# A helical minibinder against a DUF3263 protein

The chemical problem at this site is to cover two different surfaces at once: a glycine-containing loop bearing a tryptophan, and a helical face where hydrocarbon side chains lie among acids and bases. The target is a DUF3263 domain-containing protein from Tessaracoccus sp. OH4464_COT-324, and the binder has 85 residues. All structures and binding outcomes here are predictions, with no laboratory measurement behind them.

Target sequence: MVGNGANDWGQLSAHDAAVLDFEDSWDRTSSPKDQAIMERFGCSSAAYYQRLNLLLDDPAALSYKPVLVKRLLRLRSQRQVARGSELLR

Starting binder: SLSEKTIKLLLRPGRRMYRKGMREIDRVLANANGPNGEKERAKARRRARDLIRFLSILEDEADDEDDKREIRRMKRRLRRELRRL

Predicted starting complex, target first:
Amino acid sequence: MVGNGANDWGQLSAHDAAVLDFEDSWDRTSSPKDQAIMERFGCSSAAYYQRLNLLLDDPAALSYKPVLVKRLLRLRSQRQVARGSELLR
Amino acid sequence: SLSEKTIKLLLRPGRRMYRKGMREIDRVLANANGPNGEKERAKARRRARDLIRFLSILEDEADDEDDKREIRRMKRRLRRELRRL
């Protein structure tokens, strides 16, 4: 629960909300996603997906974007059965 | 829809957030007349409403009646505290 409010109960940080907004709005026909992630967040795709994966276990994320988060939770469950890590891409 | 396995996995952090939220509401109410009291109350209200939304999503998705009952109890207590905020 320390820091700029990212770990406050029931609240997303501005960065985490932006990650979910970006994931929800990303259009696959646009520029390469890795490049867009670096431009928007200044981080590698690996770091971005690692954060996104942690957000799927955060109740605040589900309440913020339930359709997106439910879809991603289903995909992660399928990948775990297949031992895939494609959500981290 | 979410599987029952996923529902149970989300209930663990949901219970933790519920416990933290109840403690934070007590703190905010204890300091309501202090500096930033109104600002802190407004934040707590928003967070309580968001947690109720999360719990409502899980309640709708769950098939286990014991889980639904636990979620309803948490929501009732949060709504009671929301009225105090």
């Amino acid at each position: 629960m320390v820091g700029n409010g990212a770990n406050d109960w029931g609240q997303l940080s501005a960065h985490d909300a932006a990650v979910l907004d970006f994931e929800d709005s990303w259009d696959r026909t646009s520029s390469p996603k890795d490049q867009a992630i670096m431009e928007r967040f200044g981080c590698s795709s690996a770091a971005y997906y690692q954060r996104l994966n942690l957000l799927l276990d955060d109740p605040a994320a589900l309440s913020y974007k339930p359709v997106l988060v439910k879809r991603l939770l289903r995909l992660r469950s399928q990948r775990q059965v297949a031992r895939g890590s494609e959500l981290l891409r | 829809s979410l599987s029952e396995k996923t529902i149970k996995l989300l209930l663990r952090p949901g219970r933790r957030m519920y416990r933290k939220g109840m403690r934070e509401i007590d703190r905010v109410l204890a300091n309501a007349n202090g500096p930033n009291g109104e600002k802190e109350r407004a934040k707590a209200r928003r967070r309580a409403r968001d947690l109720i939304r999360f719990l409502s999503i899980l309640e709708d998705e769950a098939d286990d009646e014991d889980d639904k009952r636990e979620i309803r109890r948490m929501k009732r207590r949060l709504r009671r505290e929301l009225r105090r905020l």

Each candidate edits the running best, initially the starting binder. Target residues are always labelled as such; all others are the binder's.

## The target's tryptophan loop and helical face

Candidate 1 combines Met17Asn, Lys20Ile and Arg47Phe. Met17 packs against target Trp9, Gly10 and Pro59, and Lys20 grazes target Trp9. Arg47 salt-bridges target Asp8, lies against target Trp9 and hydrogen-bonds to target Gln11. The prediction is worse than the running best. The pose shifts, Asn17 keeps only target Pro59, and Ile20 loses contact. Phe47 meets target Trp9 and Gly10 but cannot replace arginine's polar bonds, a possible part of the cost.

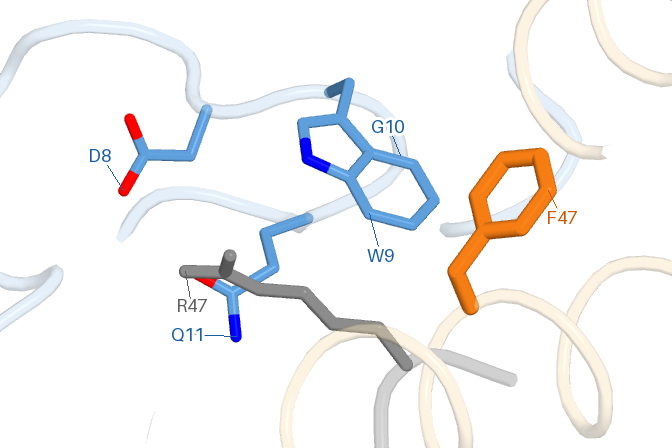
Arg47Phe beside target Asp8, Trp9, Gly10 and Gln11, with the old side chain gray, the new one orange and target residues blue. Each close-up shows one of several predicted models, with close polar atoms joined by dashes; the text goes by what most predictions agree on, which may be fewer bonds.

Candidate 2 makes Leu2Phe, Lys20Leu and Ala48Leu. Leu2, in the N-terminal loop, rests on target Lys70 and Leu73; Lys20 and Ala48 brush target Trp9. The set seems strongly unfavorable to predicted binding. No reliable pose emerges, so crowding by the larger residues is only a guess.

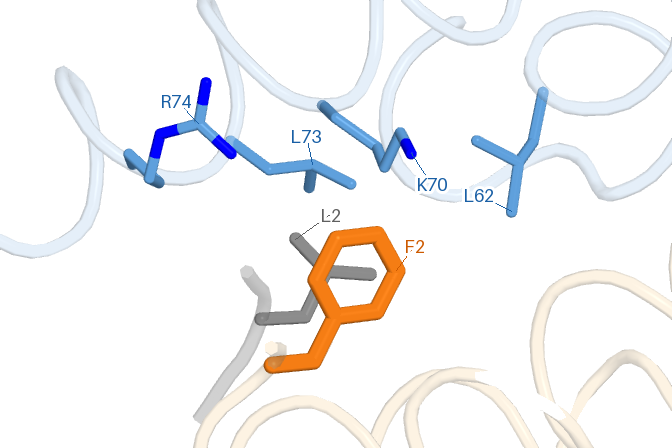
Leu2Phe, overlaid on the earlier pose, near target Lys70 and Leu73.

Candidate 3 brings Thr6Asp, Arg47Asn and Asp50Ser. Thr6, on helix 1, contacts target Leu73. On helix 2, Arg47 holds target Asp8, Trp9 and Gln11, while Asp50 skims target Gly10 and Ser63. Compared with the running best, predicted binding is tighter, and all three edits carry forward. Asn47 hydrogen-bonds to the backbone of target Trp9, and Ser50 to target Ser63 and the backbone of target Gly10; Asp6 makes only glancing contact. Short polar side chains plausibly let helix 2 reach the loop's backbone, though no edit is isolated.

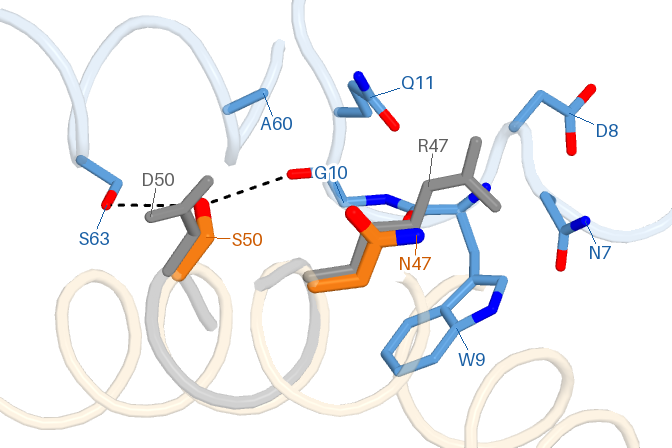
Arg47Asn and Asp50Ser with target Trp9, Gly10 and Ser63.

## Around target Trp9 and Lys70

Candidate 4 reverses two charges with Lys43Glu and Glu61Lys. Lys43 grazes target Asn7 and Gln11, and Glu61 salt-bridges target Lys70. The computed result is far worse, with no dependable pose. Lys61 would face another lysine, so repulsion is a reasonable suspect.

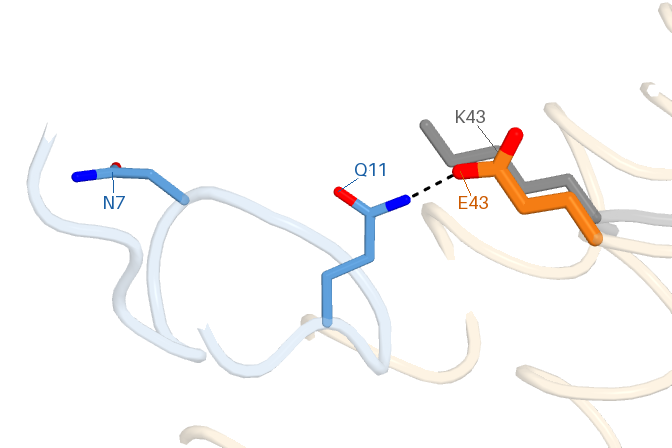
Lys43Glu near target Asn7 and Gln11.

Candidate 5 makes Leu2Ala, Ile25Leu and Asn47Phe. Leu2 covers target Lys70 and Leu73, Ile25 touches target Trp9, and Asn47 bonds to that tryptophan's backbone. These edits appear highly unfavorable to modelled binding, and the pose is uncertain. Alanine offers less packing surface and phenylalanine has no side-chain hydrogen bond to give; either could matter.

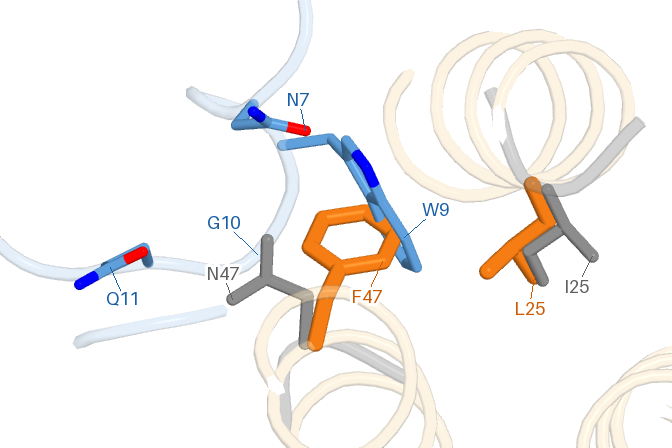
Asn47Phe and Ile25Leu, overlaid on the earlier pose, around target Trp9 and Gly10.

Candidate 6 tries Gly21Ala, Glu24Arg and Asn47Arg. All three old residues border target Trp9: Gly21 lightly, Glu24 by packing, Asn47 also through a backbone bond. Expected binding is much looser than for the running best. Ala21 packs on the tryptophan, Arg24 salt-bridges target Asp8, and Arg47 bonds to target Gln11. However, positions 47 and 50 lose their bonds to the loop's backbone, which may outweigh these additions.

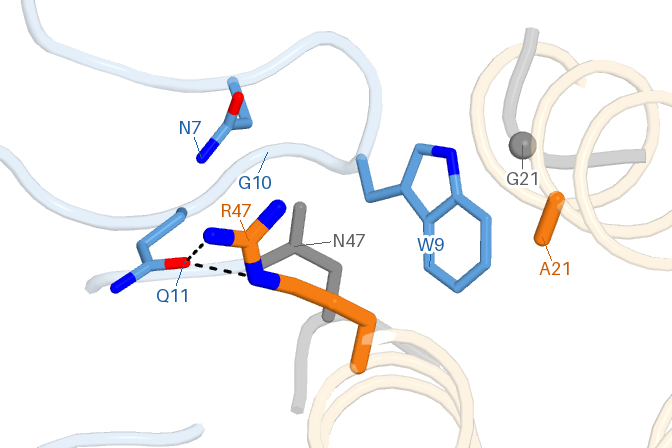
Asn47Arg and Gly21Ala beside target Trp9 and Gln11.

Candidate 7 carries Ser1Gly, Met17Lys and Ala48Ser. Ser1 brushes target Arg74, Met17 spans target Trp9, Gly10 and Pro59, and Ala48 touches target Trp9. The prediction is roughly equivalent, so the running best stays. Gly1 and Ser48 make faint contact. Lys17 still packs against target Trp9 and Pro59 and bonds to the backbone of target Asp8, suggesting that its long chain can substitute for methionine's.

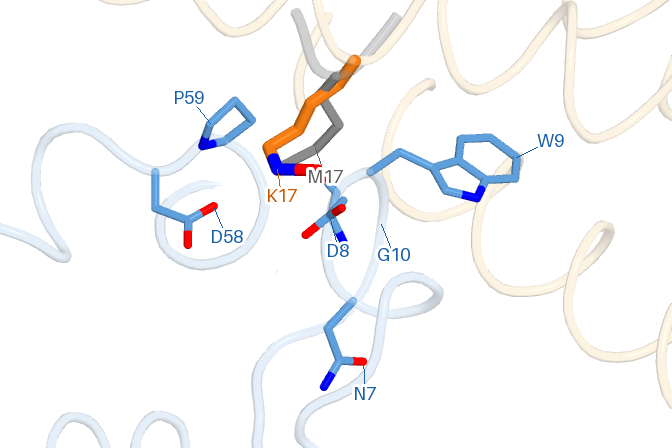
Met17Lys among target Asp8, Trp9 and Pro59.

Candidate 8 introduces Pro13Met, Lys20Met and Asn47Tyr. Pro13 sits on target Pro59, Lys20 now lies against target Trp9, and Asn47 bonds to the tryptophan's backbone. The combination looks strongly unfavorable to predicted binding. Met13 adds contact with target Asp57, but Tyr47 loses the backbone bond and Leu10 leaves target Asp57. Met20, Glu24 and Ile25 all withdraw from target Trp9, perhaps because added bulk holds helix 1 away.

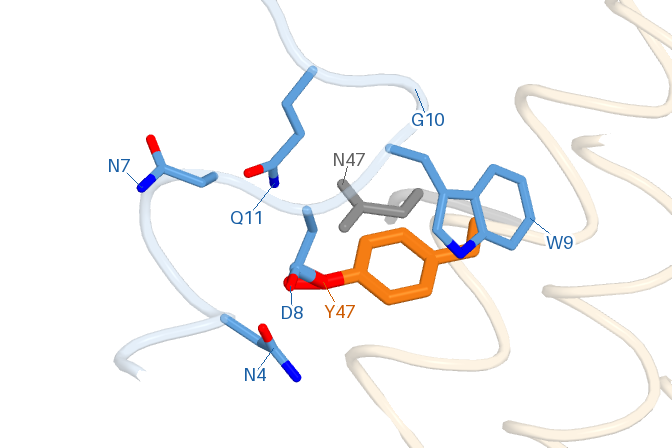
Asn47Tyr beside target Trp9, Gly10 and Gln11.

## Along the binder's second helix

Candidate 9 makes Lys20Leu, Lys43Arg and Glu61Pro. Lys20 contacts target Trp9, Lys43 skims target Asn7 and Gln11, and Glu61 pairs with target Lys70. Modelled binding is looser than for the running best. None of the replacements keeps steady contact, and Leu2 leaves target Leu73. Proline removes the salt bridge and may also distort helix 2.

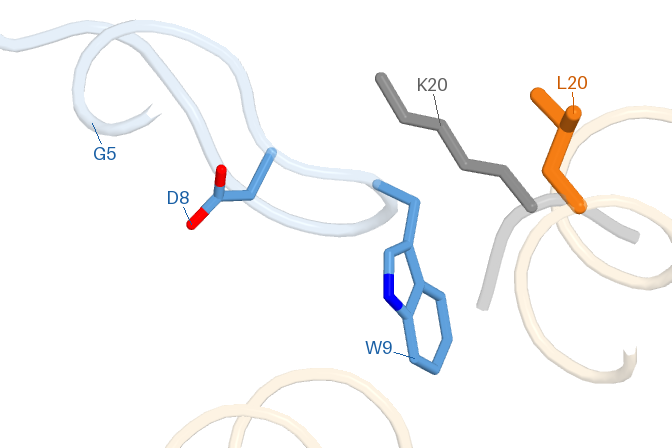
Lys20Leu near target Asp8 and Trp9.

Candidate 10 combines Leu2Asn, Gly14Ala and Glu61Asp. Leu2 lies on target Lys70 and Leu73, Gly14 grazes target Pro59, and Glu61 reaches target Lys70. The computed outcome is far worse, without a trustworthy pose. Asparagine may be too polar for the leucine patch, or aspartate too short for the salt bridge.

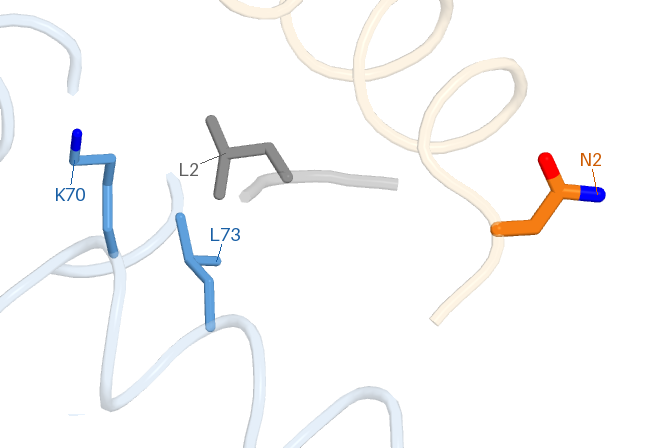
Leu2Asn, overlaid on the earlier pose, by target Lys70 and Leu73.

Candidate 11 pairs Asp6Leu with Ser50Lys. Asp6 brushes target Leu73 and Ser77, while Ser50 hydrogen-bonds to target Gly10 and Ser63. The pair seems very unfavorable to predicted binding and gives no convincing pose. Lysine is probably too long for serine's niche, although Leu6 may contribute.

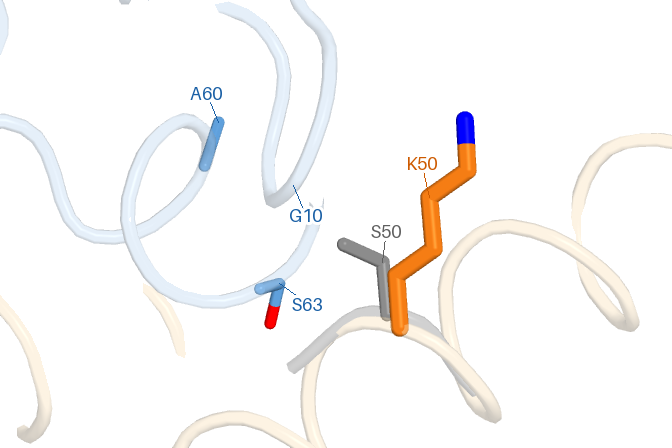
Ser50Lys near target Gly10, Ala60 and Ser63.

Candidate 12 makes Asp6Glu and Asn47His. Asp6 lies lightly against target Leu73 and Ser77; Asn47 contacts target Gly10 and bonds to the backbone of target Trp9. Against the running best, expected binding is looser. His47 keeps that bond and adds one to target Gln11. Glu6 salt-bridges target Arg76 but approaches the like charge of target Asp57. The contacts do not clearly explain the loss.

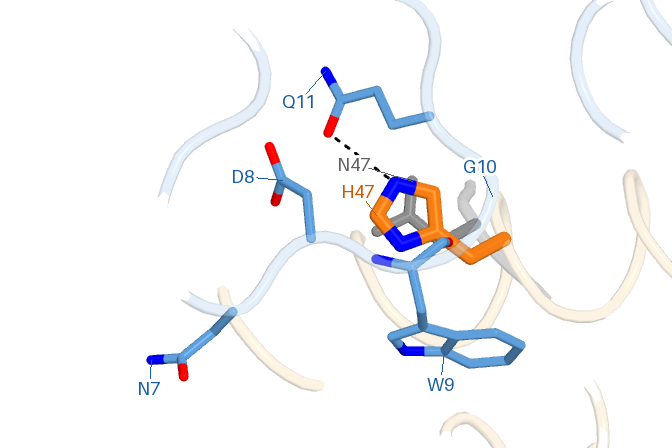
Asn47His with target Asp8, Trp9 and Gln11.

Candidate 13 is Phe54Asn alone, replacing a ring that packs against target Pro59 and Leu62. The prediction is worse. Asn54 hydrogen-bonds to target Gly10 and Ser63 but no longer covers target Leu62. Ser50 loses its bonds to target Ser63, and Met17 leaves target Pro59. The new polar bonds apparently do not repay the lost hydrophobic packing and disturbed neighbors.

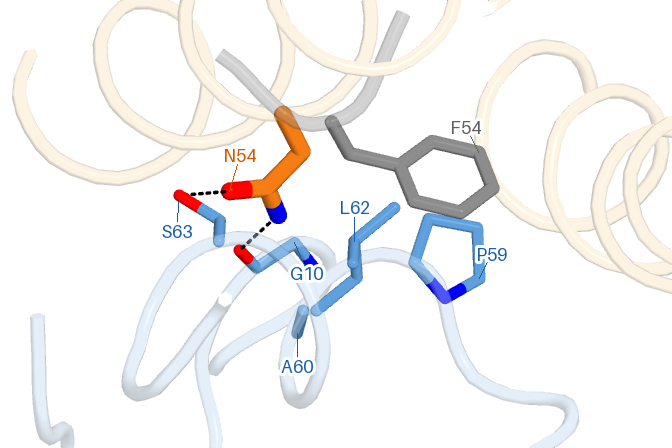
Phe54Asn among target Gly10, Pro59, Leu62 and Ser63.

Candidate 14 joins Gly21Met and Ile57Val. Gly21 skims target Trp9, and Ile57 rests on target Leu62 and Pro66. These edits appear strongly unfavorable to modelled binding, and no reliable pose results. Methionine might crowd the tryptophan, while valine would trim the packing.

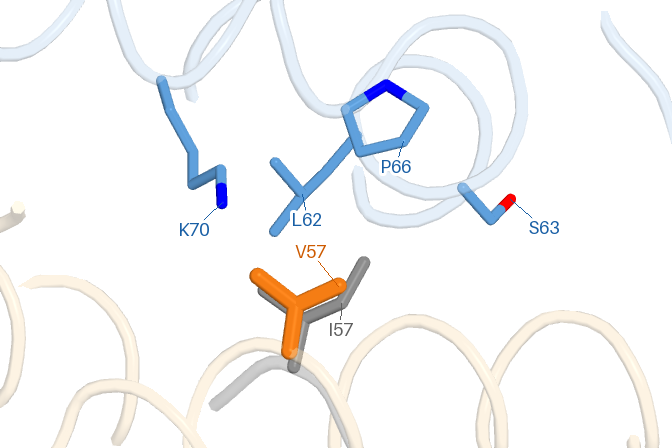
Ile57Val near target Leu62 and Pro66.

## The first helix and target Asp57, Pro59 and Arg76

Candidate 15 is Leu9Arg, at a helix 1 position with no steady target contact. Predicted binding is tighter than for the running best, and the edit carries forward. Arg9 salt-bridges target Asp57 despite the nearby positive charge of target Arg76, which now pairs with Asp6. Complementing this acid and base together likely explains the gain.

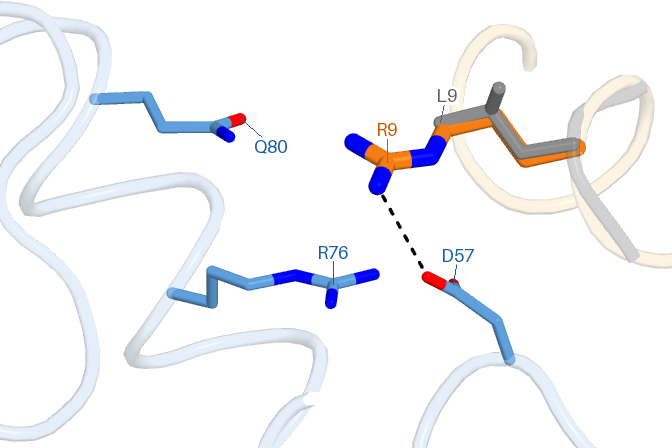
Leu9Arg beside target Asp57 and Arg76.

Candidate 16 makes Leu2Phe and Leu10Met. Leu2 contacts target Lys70 and Leu73, and Leu10 contacts target Asp57. The computed result is far worse. Phe2 keeps the same partners, while Met10 moves from target Asp57 to target Leu73. Side-chain shape may matter, but these modest changes do not explain so large a drop.

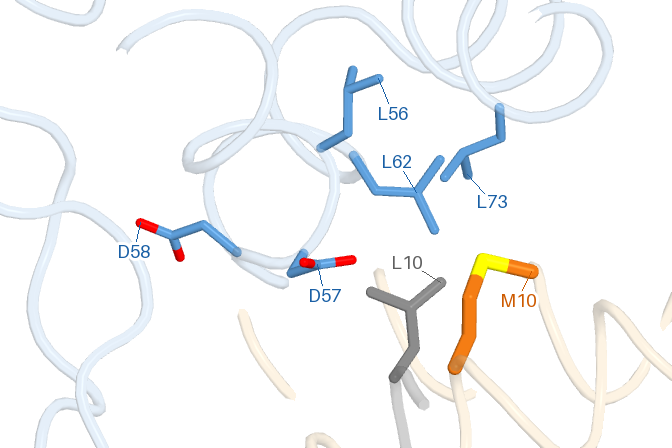
Leu10Met among target Asp57, Leu62 and Leu73.

Candidate 17 tries Arg9Phe and Arg53Glu. Arg9 pairs with target Asp57, and Arg53 hydrogen-bonds to target Ser63. The edits look very unfavorable to predicted binding. Phe9 has no steady contact, Glu53 merely packs against target Ser63, and Ser50 loses a bond to that serine. Weakening polar contacts on both helices is the likely cause.

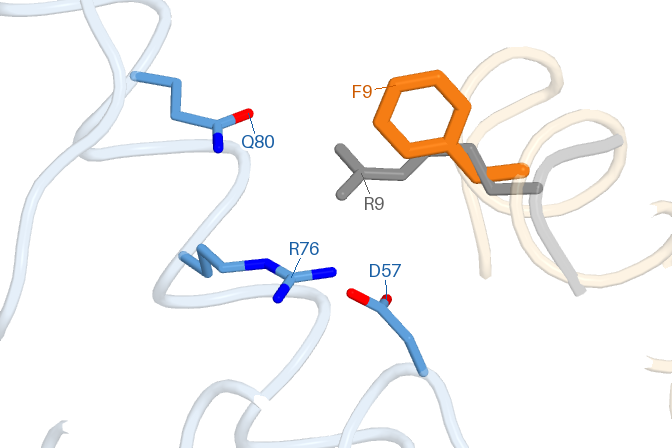
Arg9Phe near target Asp57 and Arg76.

Candidate 18 is Lys5Glu, where the lysine just brushes target Gln80. Expected binding is about equivalent, and the running best stays. Glu5 has no steady contact, consistent with a peripheral position. The salt bridge from Asp6 to target Arg76 also disappears, so that pairing may contribute little.

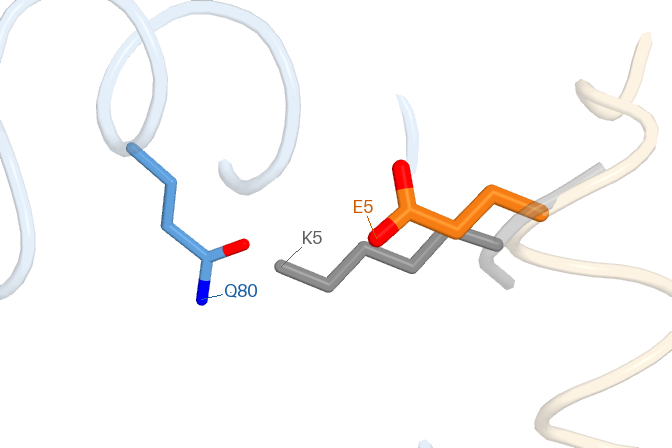
Lys5Glu near target Gln80.

Candidate 19 combines Pro13Ala and Arg46Glu. Pro13 packs against target Pro59, while Arg46 has no steady partner. The prediction is better, and both edits are kept. Ala13 retains the contact, and Glu46 makes a backbone hydrogen bond with target Gln11. Asn47 also bonds to that glutamine, while Glu24 and Lys43 settle against target Ala6 and Asn7, respectively. Alanine may regularize helix 1, but the edits' contributions cannot be separated.

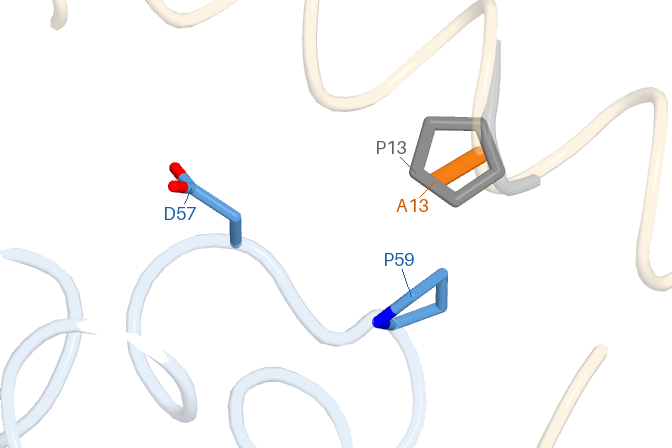
Pro13Ala beside target Asp57 and Pro59.

## The assembled interface

Candidate 19 is the overall best, carrying Thr6Asp, Leu9Arg, Pro13Ala, Arg46Glu, Arg47Asn and Asp50Ser. It is predicted to be far better than the starting binder, with a confidently modelled interface. In this model Arg9 packs against target Asp57, without a clear salt bridge.

Final binder: SLSEKDIKRLLRAGRRMYRKGMREIDRVLANANGPNGEKERAKARENARSLIRFLSILEDEADDEDDKREIRRMKRRLRRELRRL

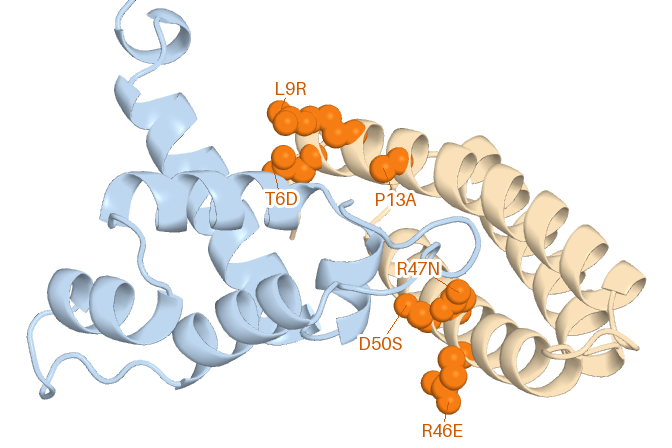
The final complex, with the target pale blue, the binder pale orange and side chains that differ from the start as orange spheres.

## What the target wants

At the target's loop, the predictions favor short polar side chains that reach the backbone, Asn47 and Ser50, with Met17, Lys20, Glu24, Ile25 and Leu51 surrounding target Trp9. On the target's helical face they favor hydrophobic cover: Phe54 and Ile57 over target Leu62, Ala13 on target Pro59, and Leu2 on target Leu73. Around this packing, they favor Arg9 and Leu10 by target Asp57, Arg53 bonded to target Ser63, and Glu61 opposite target Lys70.

The predictions discourage bulky residues at 47 and 50, added bulk at 21, replacing Leu2 or Glu61, and exchanging Phe54's ring for a small amide. Only the Arg9 and Phe54 preferences rest on single edits; the rest are inferred from combinations and modelled contacts. Extra hydrogen bonds or salt bridges do not reliably improve predicted binding, especially when they displace existing packing or bonds to the target's backbone.